Scientist: The target is an ArsR family transcriptional regulator from Haloferacales: MRLRRPTDFLILDVLSDGERNTGANIADLIERDRGYVNTQLPTIEDQGFVKKIGPHQNSGLYQITPLGIAAVQKQSLYSESEDEFETAIRELADQIEITRPSVTIHK

The starting antibody Fv, numbered sequentially along each chain, is: VH: QITLKESGPTLVKPTQTLTLTCTVSGFSLTDYGVHWIRQPPGKALEWLGVISFSGRKRYNAAFMSRLTITKDNSKNQVVLTMNNMDPVDTATYYCARTIAEDPALGYWGQGTLVTVSS VL: DIQMTQSPSSLSASVGDRVTITCKASQDVEDELAWYQQKPGKAPKLLIYDADKRATGVPDRFSGSGYGTDFTFTISSLQPEDIATYFCQQSYQFPWTFGQGTKLEIK

The two are predicted to dock like this:
Amino acid sequence: MRLRRPTDFLILDVLSDGERNTGANIADLIERDRGYVNTQLPTIEDQGFVKKIGPHQNSGLYQITPLGIAAVQKQSLYSESEDEFETAIRELADQIEITRPSVTIHK
Amino acid sequence: QITLKESGPTLVKPTQTLTLTCTVSGFSLTDYGVHWIRQPPGKALEWLGVISFSGRKRYNAAFMSRLTITKDNSKNQVVLTMNNMDPVDTATYYCARTIAEDPALGYWGQGTLVTVSS
Amino acid sequence: DIQMTQSPSSLSASVGDRVTITCKASQDVEDELAWYQQKPGKAPKLLIYDADKRATGVPDRFSGSGYGTDFTFTISSLQPEDIATYFCQQSYQFPWTFGQGTKLEIK
Repeated sequence: MRLRRPTDFLILDVLSDGERNTGANIADLIERDRGYVNTQLPTIEDQGFVKKIGPHQNSGLYQITPLGIAAVQKQSLYSESEDEFETAIRELADQIEITRPSVTIHK
Repeated sequence: QITLKESGPTLVKPTQTLTLTCTVSGFSLTDYGVHWIRQPPGKALEWLGVISFSGRKRYNAAFMSRLTITKDNSKNQVVLTMNNMDPVDTATYYCARTIAEDPALGYWGQGTLVTVSS
Repeated sequence: DIQMTQSPSSLSASVGDRVTITCKASQDVEDELAWYQQKPGKAPKLLIYDADKRATGVPDRFSGSGYGTDFTFTISSLQPEDIATYFCQQSYQFPWTFGQGTKLEIK
């Protein structure tokens, strides 16, 4: 498990509201280069912290997973022990549910 | 191949405005910002500012009142303008870009020495 | 602004020696710390980013360590071509700031 500090955690933190977002928007919000963020997003996805949102395979949209939210919550542990970090985030992720907005039309 | 190159006058008089152009190649200004850094002779590097990939600008507060950074994405050019030059502004001016892996300045222009004197 | 203070200001060592340079930040910069080499009349060359990661093409005799405010740069076995000024730089917050440099000479 390899996350770059602080930048990968900044990416995950921006996505922690559960909203879908593009690499360009993420780059603007964390004040990093778009090229850097676009390079990092696939590696973060491969580790299970975010997922690419379709239906188009190259949509450019990403959303955080429960594991990603757990990583943000436990990020201080990452610098102390990567093994303890991995265990802690997997345990916490089992307790996280990401709900999607619902639409109510009142008539 | 990623390159940056500064161009502009090498001699300016006090009170004049300096304009430097950074011409980039091998990457898009819509993917990476460009930083301006200067180095007075024998002294430490000073970060002047950045124009981001999206066109946002950040300036060092010490220079903010007289510094402007602009760009033209289609021409691969970033322009530094600094008003009211003074002999203390004599320095080598660099434009630079971060590496893809981190916000660390891995690509630098060769630099251009700007001398400010009467 | 974050002040970066290097020690020593200059250093003289023999080929094959282990050389250590330190950098202290006035505030916590996590691991957003880079080391550069600059030879006279040349632009800086990035050696280390994220405090401990070598840039592409940089020999493995160059290394860095640290987190927070205290950082160390090491050349494990000094070579004749390593004569230069070395300096640290933080990218944690704007304005980005540089150390004053350490001039390295060969005895």

Colleague: All the structures and binding outcomes here are computed, not measured.

Scientist: Heavy-chain Thr98, in CDR-H3, hydrogen-bonds to target Asp33. What does T98Y do?

Colleague: Predicted affinity falls sharply, so the starting design remains the current lead. The model cannot place this mutant reliably. Tyrosine probably cannot fit where the small threonine offers its hydroxyl to Asp33.

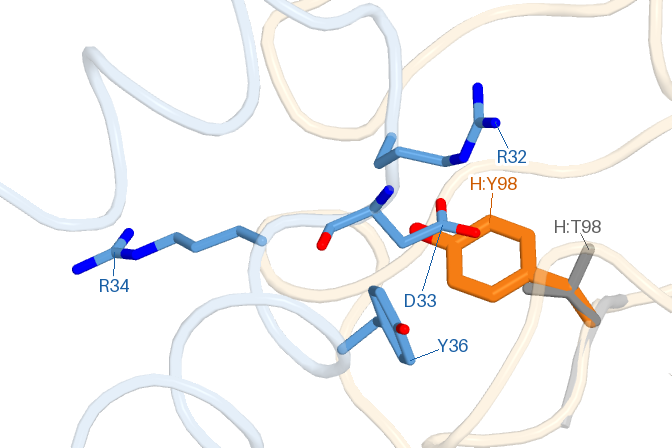
Heavy-chain T98Y overlaid on the starting pose, with the old side chain gray, the new one orange, and target Arg32, Asp33, Arg34 and Tyr36 blue. Only one of the repeated predictions is pictured each time, with dashes for its possible hydrogen bonds; a bond that most other predictions lack is treated as absent in the text.

Scientist: Light-chain Asp31, in CDR-L1, rests against target Arg5 and forms a salt bridge with it. What about D31E?

Colleague: Predicted binding is improved, making this the current lead. Glu31 keeps the salt bridge, hydrogen-bonds to the Arg5 backbone and touches target Arg4. Its extra methylene likely supplies the reach. Elsewhere, light-chain Glu30 meets target Pro6, while light-chain Lys53 now lies near the similarly charged Arg4.

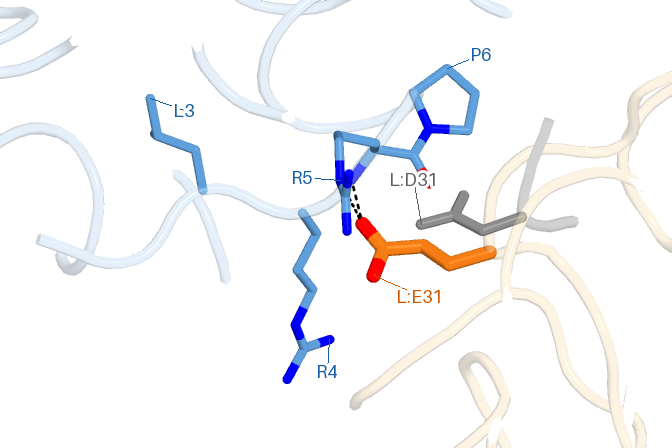
Light-chain D31E with target Leu3, Arg4, Arg5 and Pro6.

Scientist: Heavy-chain Asp102, in CDR-H3, only grazes target Arg4 and Tyr36. How does D102G fare?

Colleague: Predicted affinity rises greatly, and the change is carried forward. The contacts don't explain it: glycine is just as peripheral, and heavy-chain Pro103 loses contact with target Arg32. Perhaps the loop settles more easily without a side chain here.

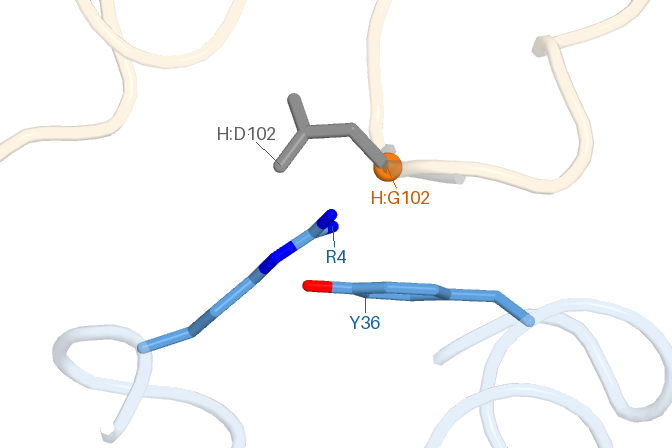
Heavy-chain D102G with target Arg4 and Tyr36.

Scientist: And heavy-chain G102L, replacing that glycine at the fringe of target Arg4 and Tyr36?

Colleague: That mutant is far less likely to bind, by the model, so glycine stays. No dependable complex emerges. Leucine may crowd the loop or disallow a backbone shape that glycine permits.

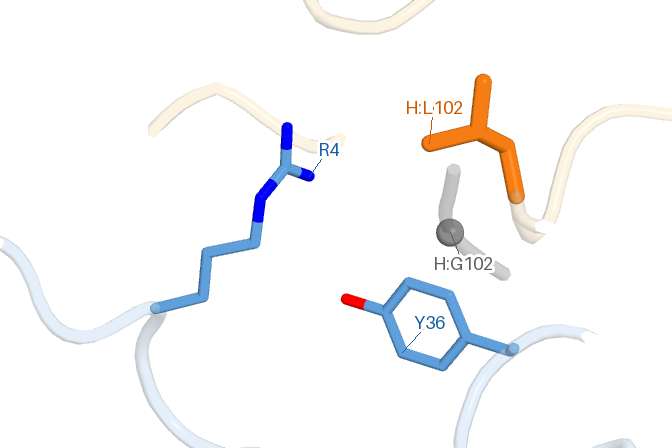
Heavy-chain G102L with target Arg4 and Tyr36.

Scientist: Light-chain Glu30, in CDR-L1, lies against target Arg5 and Pro6. What happens with E30L?

Colleague: Predicted binding is reduced, and the change is dropped. Leucine touches Pro6 but no longer Arg5. Light-chain Glu31 also loses target Arg4, and light-chain framework residue Tyr67 loses its hydrogen bond to target Ser79. A shorter, branched hydrocarbon may fit poorly along Arg5 and shift its neighbours.

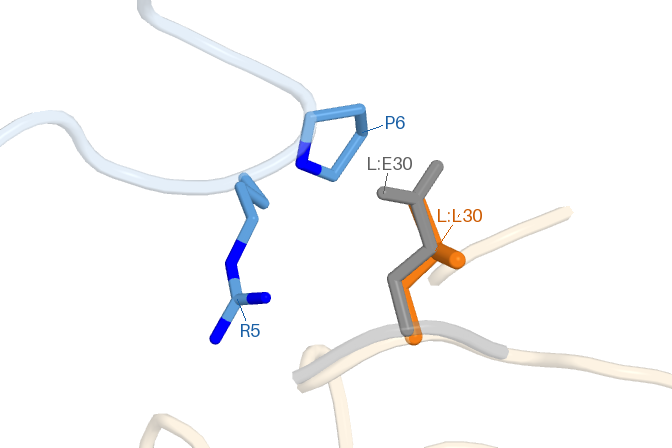
Light-chain E30L with target Arg5 and Pro6.

Scientist: Suppose the same glutamate beside target Arg5 and Pro6 becomes methionine, light-chain E30M?

Colleague: Predicted binding is essentially unchanged, and the current lead keeps Glu30. Methionine maintains contact with both target residues. Taken with leucine, this suggests that a long, flexible side chain matters more here than charge.

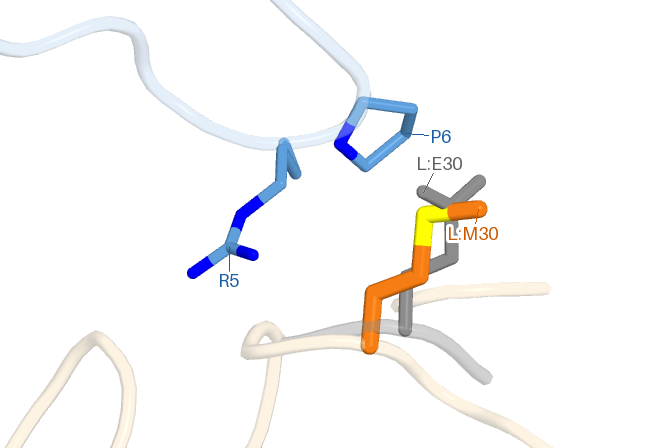
Light-chain E30M with target Arg5 and Pro6.

Scientist: Heavy-chain Arg56, in CDR-H2, forms a salt bridge with target Asp28 and leans on target Glu31. What follows from R56E?

Colleague: Predicted affinity falls steeply, so arginine stays. The model finds no trustworthy arrangement for the pair. The likely cause is repulsion, since the change puts a carboxylate beside an acidic patch.

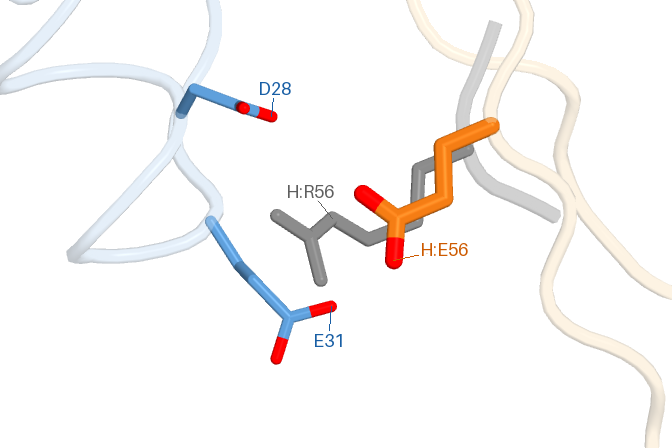
Heavy-chain R56E overlaid on the current lead's pose, with target Asp28 and Glu31.

Scientist: Light-chain Asp50, in CDR-L2, has a salt bridge to target Arg4. How does D50N compare?

Colleague: Predicted affinity holds about level, and Asp50 is retained. Asparagine only brushes target Arg4 and Tyr36. Heavy-chain Ala100 gains a backbone hydrogen bond to target Thr39, while heavy-chain Glu101 loses its own to Arg4. The salt bridge may be dispensable, or the rearrangement may compensate.

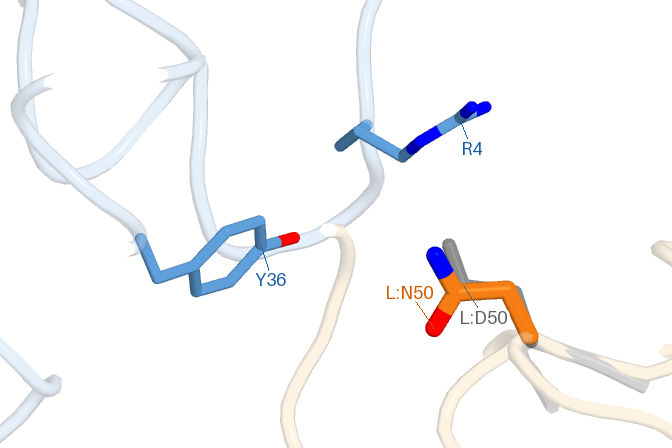
Light-chain D50N with target Arg4 and Tyr36.

Scientist: Heavy-chain Phe53, in CDR-H2, nestles against target Ala27, Asp28, Asp33 and Arg34. What does the model make of F53L?

Colleague: Predicted binding is greatly reduced, and Phe53 stays. There is no reliable structure to inspect, but leucine, though hydrophobic, probably cannot cover the surface that the broad, flat ring spans.

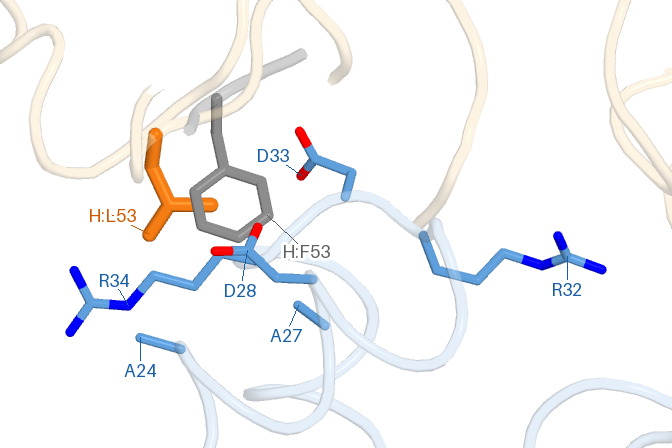
Heavy-chain F53L with target Ala24, Ala27, Asp28, Arg32, Asp33 and Arg34.

Scientist: Heavy-chain Tyr32, in CDR-H1, sits against target Asp33 and Gly35. What about Y32E?

Colleague: By the model, this mutant is much less likely to bind, and it is set aside. Its placement on the target is uncertain. Glutamate presumably gives up the ring's packing while bringing negative charge close to Asp33.

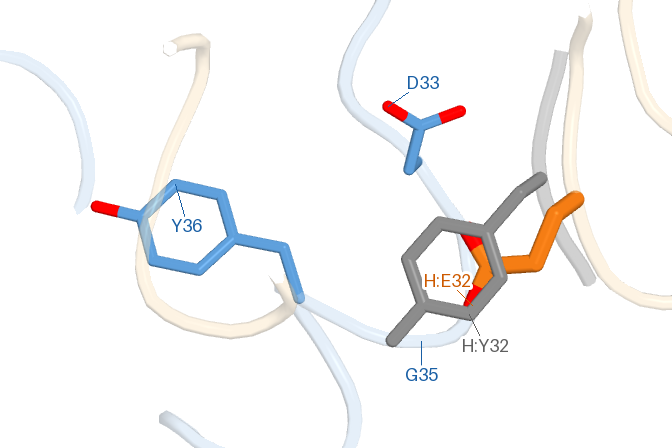
Heavy-chain Y32E overlaid on the current lead's pose, with target Asp33, Gly35 and Tyr36.

Scientist: Back at heavy-chain Gly102, with its faint contact to target Arg4 and Tyr36, what does G102T give?

Colleague: Predicted affinity falls a long way, so Gly102 remains. Threonine hardly engages those residues either, and heavy-chain Pro103 regains target Arg32. Aspartate, leucine and threonine all trail glycine despite their different chemistry, which suggests that loop geometry governs this position.

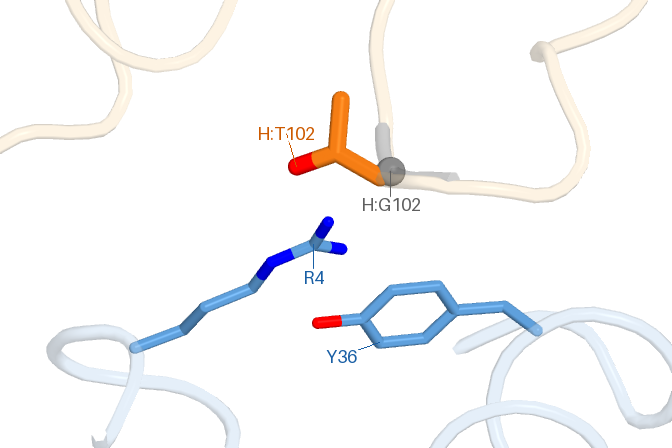
Heavy-chain G102T with target Arg4 and Tyr36.

Scientist: Heavy-chain R56A shortens the arginine that pairs with target Asp28 and touches target Glu31. What is the result?

Colleague: Predicted binding is reduced, though less than with glutamate, and the current lead stands. Alanine makes no lasting contact with the target. It plausibly loses arginine's interactions with nothing to offset them, but avoids the repulsion of an acid.

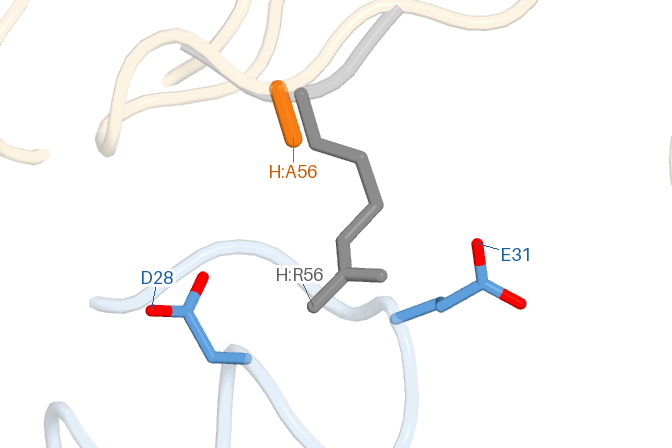
Heavy-chain R56A with target Asp28 and Glu31.

Scientist: Heavy-chain Gly33, in CDR-H1, hydrogen-bonds through its backbone to target Asp33. How does G33H do?

Colleague: Predicted affinity falls, and glycine is kept. Histidine preserves the backbone bond, adds a side-chain hydrogen bond to Asp33, and presses against target Arg32 and Asp33. Those contacts don't account for the decline; crowding or the cost of burying polar groups might.

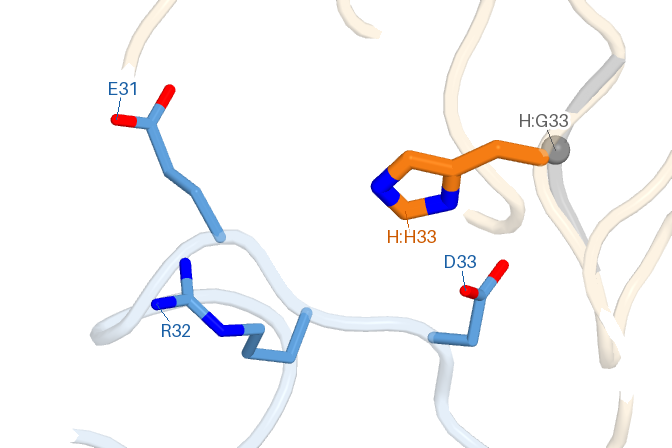
Heavy-chain G33H with target Glu31, Arg32 and Asp33.

Scientist: Light-chain Lys53, in CDR-L2, sits near target Arg2, which is also positive. What happens with K53D?

Colleague: This mutant is more likely to bind, by the model, and becomes the current lead. Asp53 forms salt bridges with target Arg2 and Arg4, and light-chain Asp52 now pairs with Arg2, although heavy-chain Glu101 loses its backbone hydrogen bond to Arg4. Turning repulsion into attraction is the likely benefit.

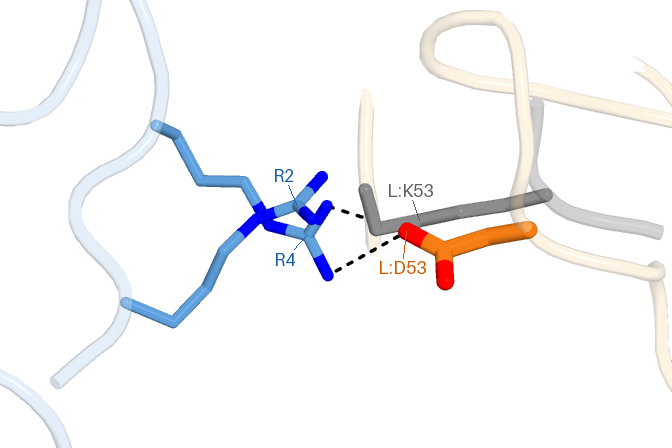
Light-chain K53D with target Arg2 and Arg4.

Scientist: Heavy-chain Arg56 now has salt bridges to target Asp28 and Glu31, and a hydrogen bond to the Asp28 backbone. What about R56P?

Colleague: Predicted binding is roughly unchanged, and Arg56 stays. Proline has no persistent contact with the target, so the contacts leave this unexplained. Its rigidity might compensate by steadying the loop as alanine cannot, though the alanine mutant comes from an earlier lead.

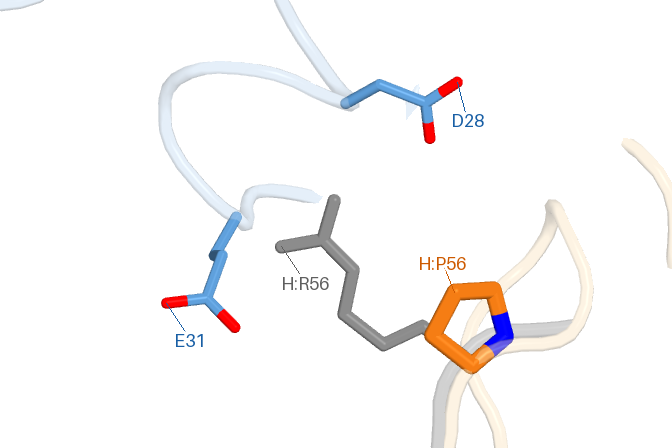
Heavy-chain R56P with target Asp28 and Glu31.

Scientist: And light-chain D52Q, at the CDR-L2 aspartate that forms a salt bridge with target Arg2?

Colleague: Predicted affinity stays about the same, so Asp52 is retained. Glutamine only skims Arg2. Neighbouring light-chain Asp53 may be enough to satisfy that arginine.

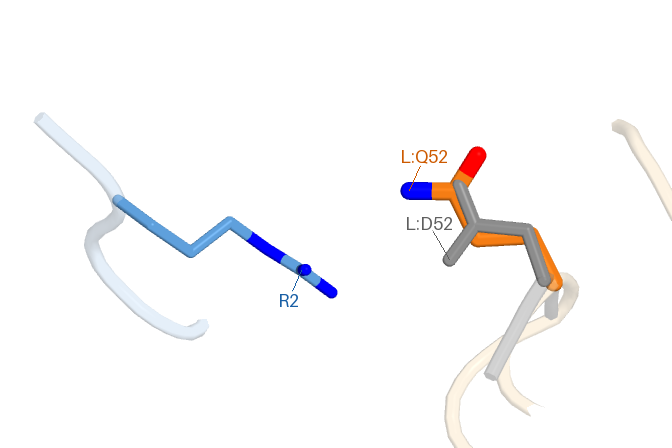
Light-chain D52Q with target Arg2.

Scientist: Which design comes out best overall?

Colleague: The one combining light-chain D31E/K53D with heavy-chain D102G. Its predicted binding is greatly improved over the start, and its interface is modelled with confidence. Its sequence is: VH: QITLKESGPTLVKPTQTLTLTCTVSGFSLTDYGVHWIRQPPGKALEWLGVISFSGRKRYNAAFMSRLTITKDNSKNQVVLTMNNMDPVDTATYYCARTIAEGPALGYWGQGTLVTVSS VL: DIQMTQSPSSLSASVGDRVTITCKASQDVEEELAWYQQKPGKAPKLLIYDADDRATGVPDRFSGSGYGTDFTFTISSLQPEDIATYFCQQSYQFPWTFGQGTKLEIK

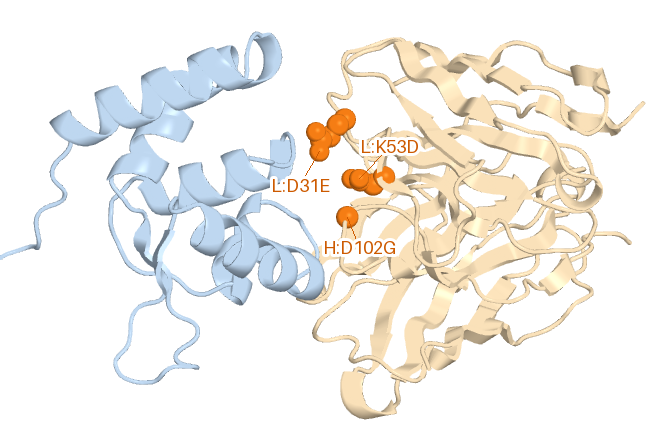
The whole final complex, with the target pale blue, the binder pale orange, and light-chain D31E/K53D and heavy-chain D102G as orange spheres.

Scientist: So what does this target want from a binder?

Colleague: The predictions favor an acidic light-chain surface facing target Arg2, Arg4 and Arg5, with glutamate for reach at position 31 and aspartate rather than lysine at 53. Not every charge is needed: light-chain positions 50 and 52 each tolerate a neutral amide, and 30 accepts methionine, though leucine is disfavored.

Around target Asp28 and Asp33, they favor aromatic rings at heavy-chain positions 32 and 53, threonine over bulky tyrosine at 98, and glycine over histidine at 33. Glycine at heavy-chain 102 brings the largest predicted gain while scarcely meeting the target. Heavy-chain 56 accepts arginine or proline, whereas alanine and especially glutamate lower predicted affinity.

By the model, the things to avoid are like charges facing each other, loss of those aromatic rings, and added bulk at the small heavy-chain positions, even when it adds contacts.